# A nanobody against an Actinomycetes ester cyclase

An arginine at the start of the first helix of this Actinomycetes ester cyclase offered a binder both a positive charge and a long side chain to lie against. Variants of a nanobody (VHH) were modelled on the surface around it. Every structure here, and every gain, loss or lack of change, was a computational estimate and not a measurement.

Target sequence: MARLVRAGELEVSGEDQAEAATYFDTEKFRFHGADGFESDFAGLTAYFASVREAFDDRAIRRGIVVAEDDHLACQTWIEGTFAREFTQSPVGPLPPNGKRVVFDLINIFRFDDRGRLVEEWVRNDSRSLLRQLGAEGS

Starting nanobody: QVQLVESGGGLVQAEGSLRLSCLVSGDILDDYILGWYRQAPGKQREFVARIEDDGTTDYADSVRGRFTISKDNSKKTLYLQMGSLQPEDTAVYYCRLFQGKSYWGQGTQVTVSS

Folding the sequences together gives this model.
């Protein structure tokens, strides 16, 4: 659990990305996002870079955590103030609106036998997220 | 109230070895990460190595094969064995405990002369 919390903090803050990479099997990692978004580790890294570019005062919190075998599911909130263009929003580039935005997520993670992240699924309430971003109706 | 105290820094010749220690006092929770980080003058603090509560380790690529992280749970002590030291390894080395939030030591200076 501590490794998952630390990895998330690093991706959201942008600090020490070399450490962040050590929590993943960066060659095998696959990411299954909301609304059909799929990527590898490089794609996820680019996505978080776009979040850091767009949002100020970022924070991440976890809620309920459930684990079984090599999988872990948790509640996650990623927050930030929408201050600059969000190029990788769910609907493409969006201009900022200055509002506090909350990514309200359910994650499922799979780990390899060395404890490294190899797969992740994310689901969210896309209607709520788009409303917060000022893009409701997509 | 968690406190971390590093020791073992100093001046060493290139290709030499040094062992850092970090004594952890206070309550350590069950799910944690202990780590070493370093900061050279004019640079950002960077990750060196970590060891998790279950003994899992990992390293920055720049030190893999040369440094070894370990811990002694009975002594509440984290170690970093540094070998094949180069001038580029010169930095203040910090230990860190992560258990929901980070606790940092004060740092110990390592200077590698050519």
């Amino acid at each position: 659990m501590a490794r998952l919390v630390r990895a998330g903090e690093l991706e959201v803050s942008g600090e020490d990305q070399a450490e962040a990479a050590t929590y993943f099997d960066t060659e095998k990692f696959r990411f299954h996002g909301a609304d059909g978004f799929e990527s590898d580790f490089a794609g996820l890294t680019a996505y978080f870079a776009s979040v850091r570019e767009a949002f100020d005062d970022r924070a991440i919190r976890r809620g309920i955590v459930v684990a079984e075998d090599d999988h872990l599911a948790c509640q996650t909130w990623i927050e930030g103030t929408f201050a600059r263009e969000f190029t990788q929003s769910p609907v493409g580039p969006l201009p900022p609106n200055g509002k506090r935005v909350v990514f309200d997520l359910i994650n499922i993670f799979r780990f390899d036998d060395r404890g490294r992240l190899v797969e992740e699924w994310v689901r969210n309430d896309s209607r709520s997220l788009l409303r917060q971003l000022g893009a409701e109706g997509s | 109230q968690v406190q971390l105290v590093e020791s073992g820094g100093g001046l060493v010749q290139a290709e030499g070895s040094l062992r850092l220690s970090c004594l952890v006092s206070g309550d350590i929770l069950d799910d944690y990460i202990l780590g070493w980080y370093r900061q050279a003058p004019g640079k950002q603090r960077e990750f060196v190595a970590r060891i998790e509560d279950d003994g899992t380790t990992d390293y920055a690529d720049s030190v893999r094969g040369r440094f070894t992280i370990s811990k002694d749970n009975s002594k509440k002590t984290l170690y970093l064995q540094m070998g094949s030291l180069q001038p580029e390894d010169t930095a203040v080395y910090y230990c860190r405990l992560f258990q929901g939030k980070s606790y940092w030591g004060q740092g110990t200076q390592v200077t590698v002369s050519s």

Numbering is sequential along each chain, with no antibody scheme. That arginine, target Arg3, formed salt bridges with the binder's Glu52 and Asp54 in CDR2. Binder Asp31 and Ile33 in CDR1 and Phe98 in CDR3 covered the target's N-terminal stretch, while framework Tyr37 and Phe47 met target Glu19 on a neighbouring helix. Each round made two substitutions in the parent, the best design up to that point.

## The Thr22 edge and the first helix

Round 1 combined Y32H in CDR1 with D58N in CDR2, and predicted binding was weaker. Binder position 32 only grazed target Ala2 with either ring. Asp58 had rested against target Thr22, whereas Asn58 hardly reached it, so a looser edge may have contributed. The parent was retained.

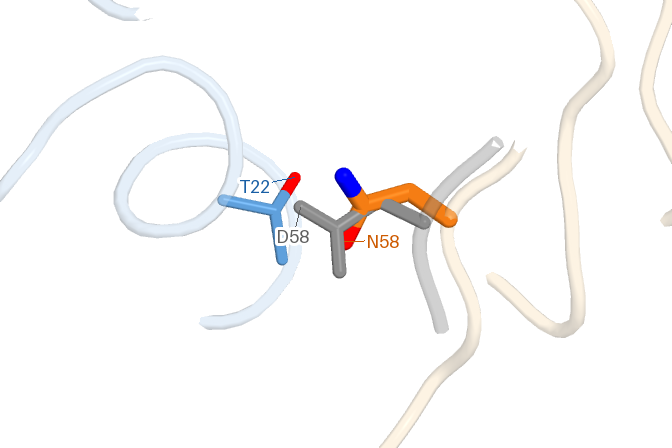
D58N beside target Thr22, with the old side chain in gray, the new one in orange and the target in blue. In every panel, a dashed line is a polar contact in that particular model; the description keeps to bonds found in a majority of the models.

With Y32F and the CDR2 substitution R50M, round 2 ranked about the same, and neither was adopted. Binder Met50 lost Arg50's hydrogen bond to target Thr22 but still lay against Tyr23, and position 32 stayed peripheral. Binder Phe47 gained contact with target Ala18 and Thr22, and Glu52 formed a salt bridge to target Arg116, possibly offsetting the loss.

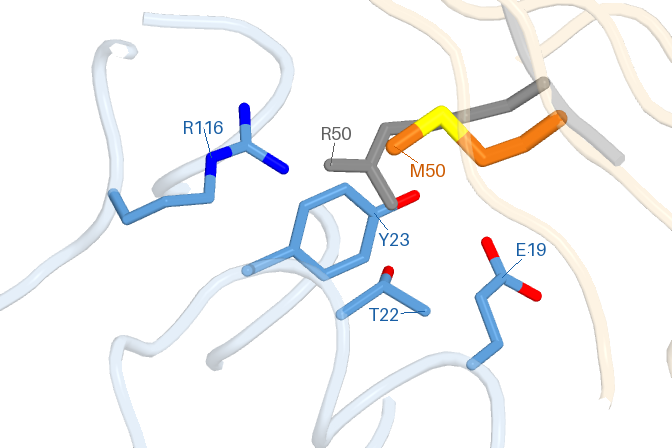
R50M with target Glu19, Thr22, Tyr23 and Arg116.

Round 3 introduced D58P and, in CDR3, R96W. Predicted affinity fell sharply. Binder Asp58 had touched target Thr22, and Arg96 had paired with target Glu19 while lying against Arg6. The variant could not be placed reliably, so backbone strain from proline and crowding by tryptophan remained only possibilities.

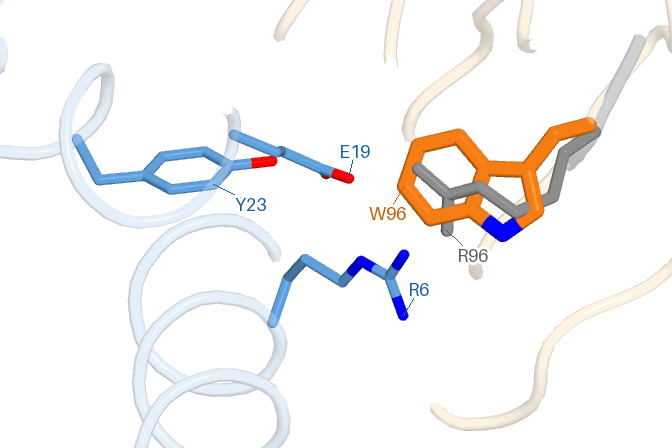
R96W laid onto the parent's pose, with target Arg6, Glu19 and Tyr23.

The round 4 variant, E52Q with F98L, ranked far worse. Its binding position was uncertain. Glutamine removed the charge that binder Glu52 had presented to target Arg3, and leucine replaced a ring that had spanned target Ala2, Val5, Arg6 and Glu9. Either loss could have mattered.

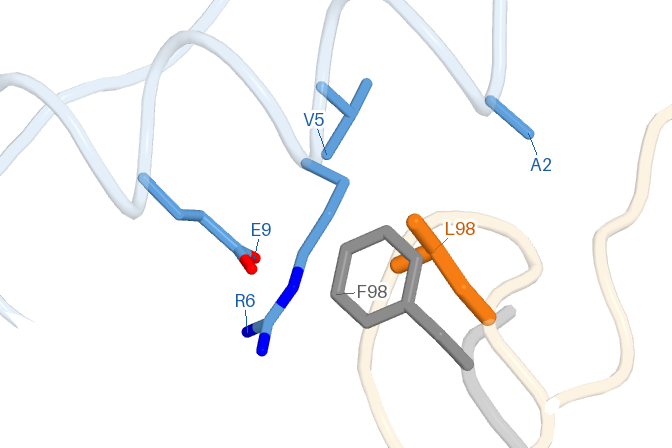
F98L with target Ala2, Val5, Arg6 and Glu9.

In round 5, L34I in CDR1 and T56D in CDR2 were predicted to impair binding severely. Binder Leu34 had made no consistent target contact, Thr56 had only brushed target Arg3, and no dependable model of the new complex emerged. The contacts did not explain this result.

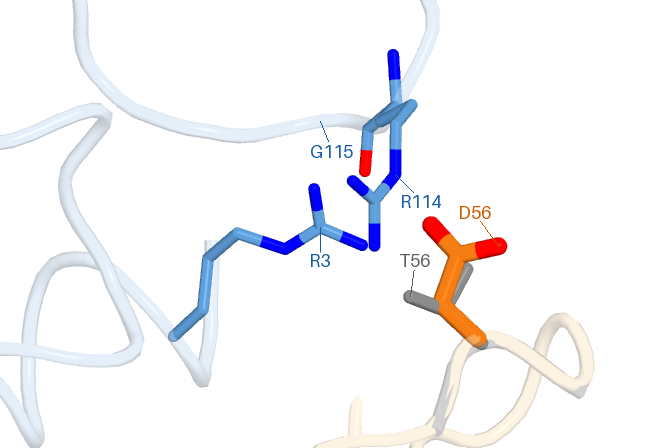
T56D laid onto the parent's pose, near target Arg3, Arg114 and Gly115.

Round 6 paired I33V with E52H, and predicted binding was much weaker. Binder Ile33 had nestled among target Ala2, Arg3, Arg6 and Tyr23, where the helices met. Valine would fill less of that space, and histidine would forfeit Glu52's salt bridge to target Arg3, although the model was too uncertain to confirm either effect.

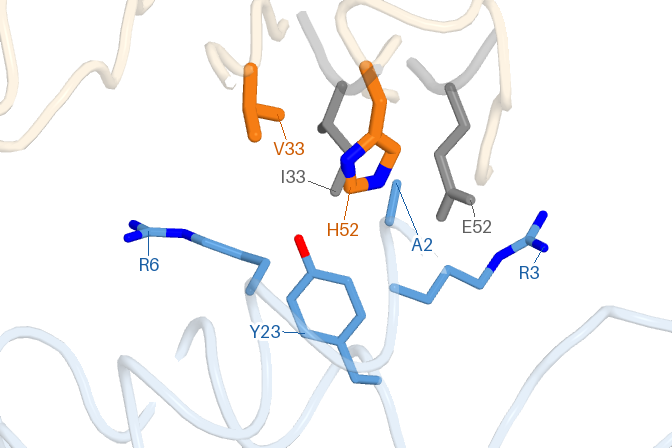
E52H and I33V with target Ala2, Arg3, Arg6 and Tyr23.

Y59L in CDR2 and F98P made up round 7, which ranked far worse. No clear binding arrangement was found. Binder Tyr59 had scarcely reached target Thr22, so suspicion fell more on proline, which removed Phe98's broad contact with the first helix and may have reshaped CDR3.

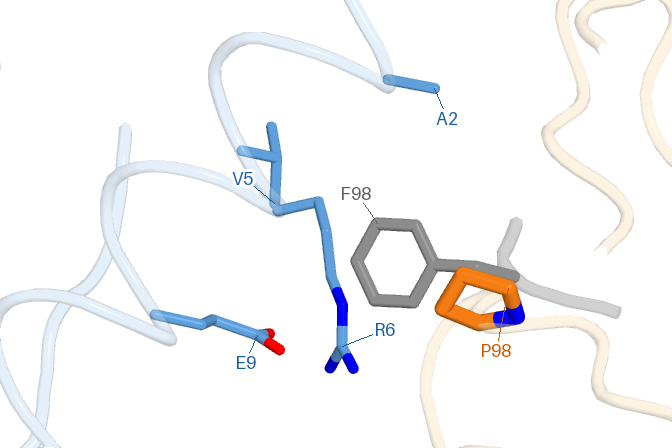
F98P laid onto the parent's pose, with target Ala2, Val5, Arg6 and Glu9.

Carrying D58I and F98L, the round 8 variant was predicted to bind more weakly. Binder Ile58 still met target Thr22, but Leu98 covered only target Ala2 and Arg6, giving up Val5 and Glu9. Binder Ile33 also lost target Tyr23, and Arg96 switched its salt bridge from target Glu19 to Glu9. Leucine appeared to be an incomplete stand-in for the flat ring.

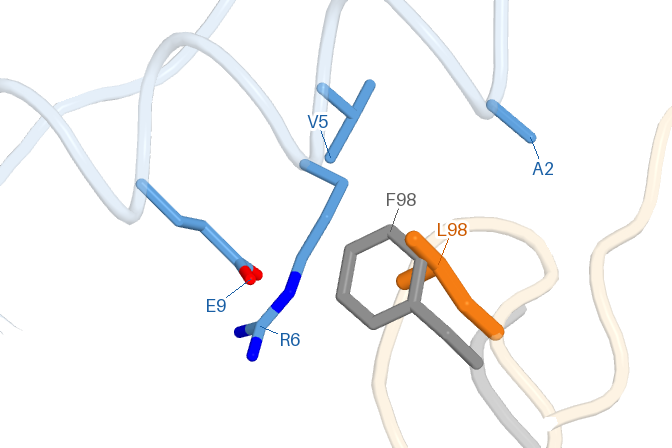
F98L against target Ala2, Val5, Arg6 and Glu9.

## Around Tyr23 and Arg3

Round 9 made I33E and R50A, still in the starting design, and predicted affinity fell steeply. The complex could not be modelled with confidence. Glutamate probably put a charge into the close-packed space of binder Ile33, while alanine was too short to reproduce Arg50's contacts with target Thr22 and Tyr23.

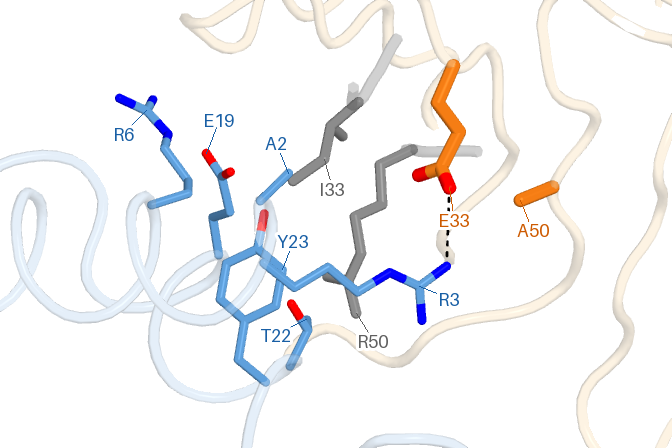
I33E and R50A with target Ala2, Arg3, Arg6, Glu19, Thr22 and Tyr23.

At the same positions, round 10 tried I33Y and R50K and ranked far worse. Again the binder had no trustworthy placement. Lysine preserved Arg50's charge but not its flat guanidinium group, and tyrosine may have been too bulky for the space that Ile33 had occupied between the target's helices.

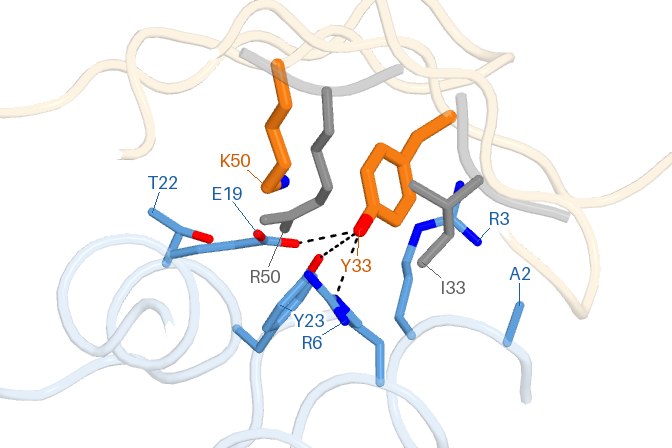
I33Y and R50K with target Ala2, Arg3, Arg6, Glu19, Thr22 and Tyr23.

Round 11 combined R50Y with R96K, and predicted binding was stronger. Binder Tyr50 kept a hydrogen bond to target Thr22 and spread across Glu19, Thr22 and Tyr23. Lys96 lost Arg96's salt bridge to target Glu19 and its packing against Arg6, though it stayed near that like charge. The ring's wider contact was a plausible cause, but the two effects were not separated. This variant became the parent.

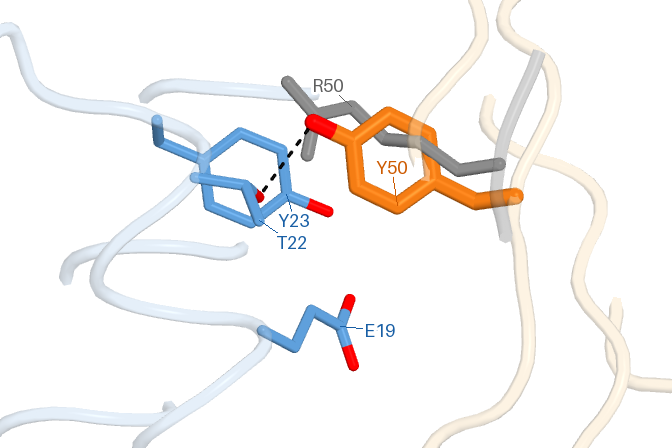
R50Y with target Glu19, Thr22 and Tyr23.

E52D and T56Q, in round 12, were predicted to impair binding. The shorter binder Asp52 held the salt bridge to target Arg3 without lying along its side chain, and Gln56 reached target Arg114. Meanwhile binder Tyr50 traded its contacts with target Glu19 and Thr22 for packing and a hydrogen bond with Arg3, perhaps a poor exchange. The parent stayed.

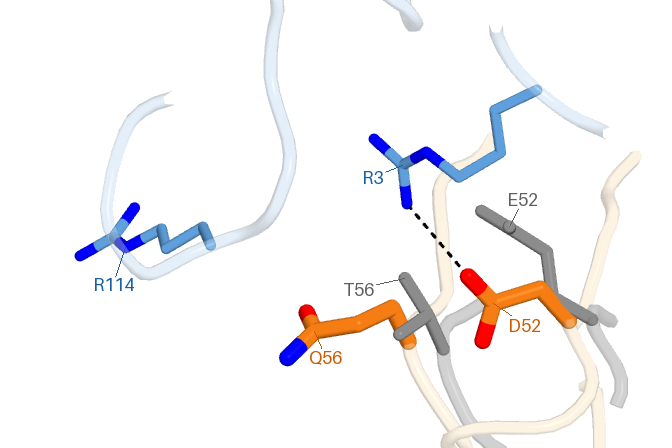
E52D and T56Q with target Arg3 and Arg114.

Round 13 paired Y50H with E52D, and predicted affinity rose. Binder His50 hydrogen-bonded to target Thr22 and leaned on Tyr23, while Asp52 kept the salt bridge to target Arg3. Binder Phe98 gained contact with target Ala2, but Tyr37 lost a hydrogen bond to target Arg6 and Asp54 lost its bridge to Arg3. Since E52D had also been in round 12, its partner seemed to matter, and the compact histidine may have suited it. Both substitutions were carried forward.

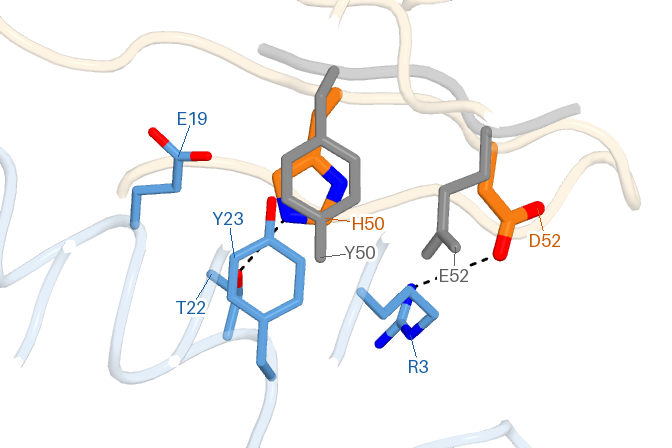
Y50H and E52D with target Arg3, Glu19, Thr22 and Tyr23.

## The N terminus, the Arg114 loop and the helix faces

With D31Y and F98Q, the round 14 variant was predicted to bind much more weakly. Binder Asp31 had hydrogen-bonded to the backbone of target Met1 and Ala2, a natural role for a carboxylate at the start of a helix. Tyrosine would mimic that poorly, and glutamine lacked Phe98's aromatic surface. Without a reliable structure, both explanations were tentative.

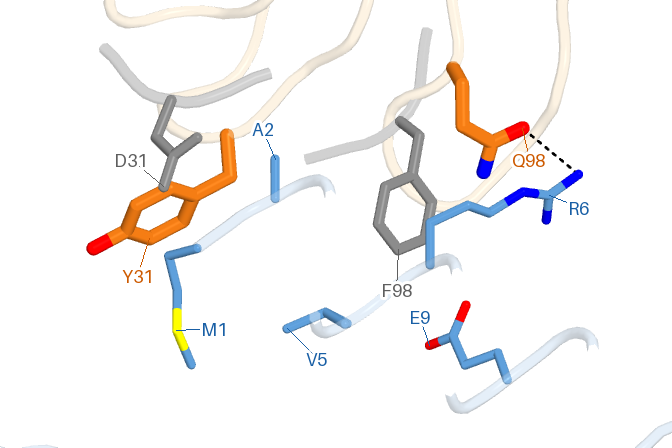
F98Q and D31Y with target Met1, Ala2, Val5, Arg6 and Glu9.

Round 15 introduced T56F and K96D and ranked better. Binder Thr56 had only skimmed target Arg3 and Arg114, whereas Phe56 settled against Arg114, as aromatic rings often do with arginine. Asp96 made no lasting target contact, but it removed the positive charge that Lys96 had held near target Arg6. Added packing, reduced repulsion or both could have helped. This design became the parent.

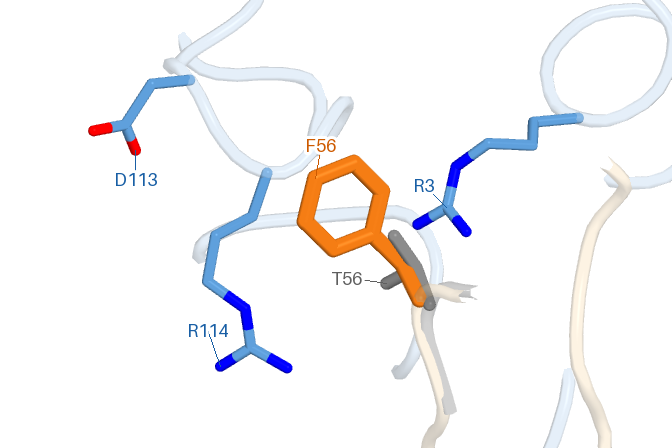
T56F with target Arg3, Asp113 and Arg114.

After H50V and F98N in round 16, predicted binding was far weaker. Binder Val50 touched target Glu19 instead of Thr22 and Tyr23, and Asn98 made only glancing contact with target Arg6 and Glu9. The framework gained contacts with target Asp16 and Ala18, while binder Asp31 lost its hydrogen bond to target Met1 and Phe56 left target Arg114. This suggested that the whole nanobody had tilted.

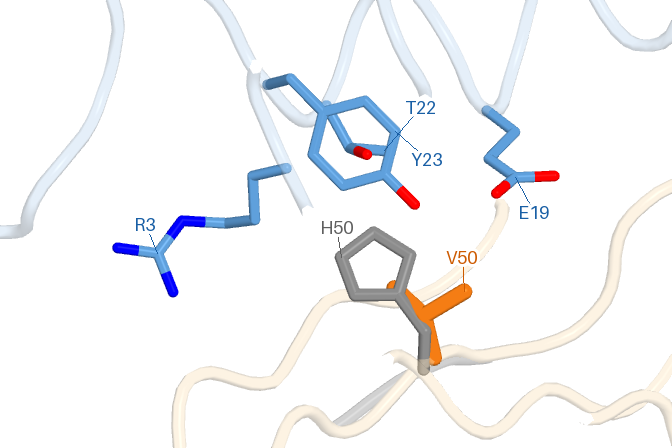
H50V with target Arg3, Glu19, Thr22 and Tyr23.

Round 17 brought H50I and D58N, and predicted affinity fell a long way. Like valine, binder Ile50 exchanged target Thr22 and Tyr23 for Glu19, although Asn58 added a hydrogen bond to the backbone of target Thr22. The framework gained contacts with target Glu15 and Asp16, and the same links to Met1 and Arg114 disappeared. The recurrence with Phe98 intact pointed to a β-branched residue at binder position 50 as the likely cause.

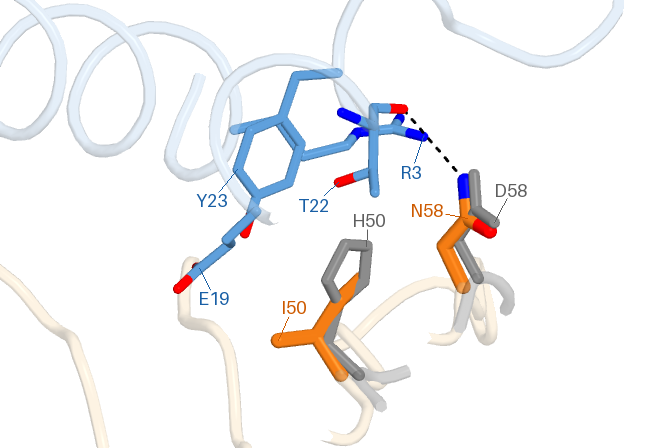
H50I and D58N with target Arg3, Glu19, Thr22 and Tyr23.

In round 18, D52E with F98I ranked far worse. Binder Glu52 kept the salt bridge and regained packing against target Arg3, but Ile98 met only target Arg6, losing Val5 and Glu9. Binder Ile33 also lost target Arg6, and His50 its hydrogen bond to target Thr22. Poorer coverage of the first helix probably contributed, though the longer acid may also have disturbed His50.

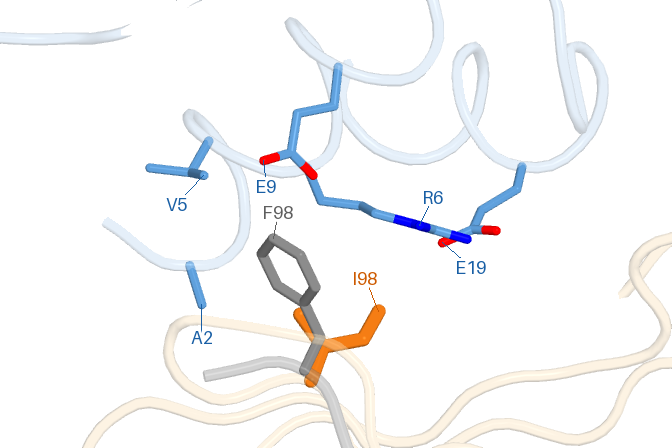
F98I with target Ala2, Val5, Arg6, Glu9 and Glu19.

## The whole interface

The best design came from round 15 and ranked far better than the start, with a confidently modelled interface. Its net substitutions were R50H, E52D, T56F and R96D.

Final nanobody: QVQLVESGGGLVQAEGSLRLSCLVSGDILDDYILGWYRQAPGKQREFVAHIDDDGFTDYADSVRGRFTISKDNSKKTLYLQMGSLQPEDTAVYYCDLFQGKSYWGQGTQVTVSS

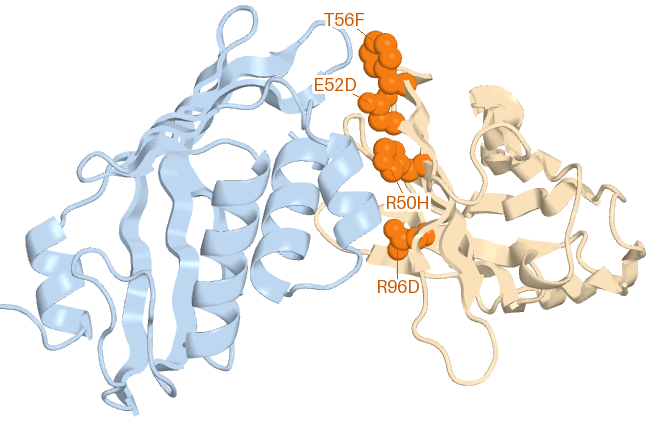
The final complex, with the target in pale blue, the binder in pale orange and the side chains that differ from the start as orange spheres.

Along the target's first helix, the predictions favored keeping the binder's original residues: Asp31 for the backbone of target Met1 and Ala2, a hydrophobic Ile33 between the helices, and the broad ring of Phe98 across target Val5, Arg6 and Glu9. Every variant that changed one of these ranked worse, although substitutions always came in pairs.

On the neighbouring helix, they favored a residue at binder position 50 that lay against target Tyr23, with histidine also hydrogen-bonding to Thr22 in the best design. Binder Tyr37, Phe47 and Asp58 completed the cover of target Glu19 and Thr22. The target's arginines were best met by an acid at binder position 52 for Arg3, an aromatic ring at 56 for Arg114, and aspartate in place of a positive charge at 96 near Arg6.

The predictions disfavored variants with smaller or polar replacements for binder Phe98, a change of size or charge at 33, valine or isoleucine at 50, loss of the acid at 52 or 58, or proline at the contact positions tried.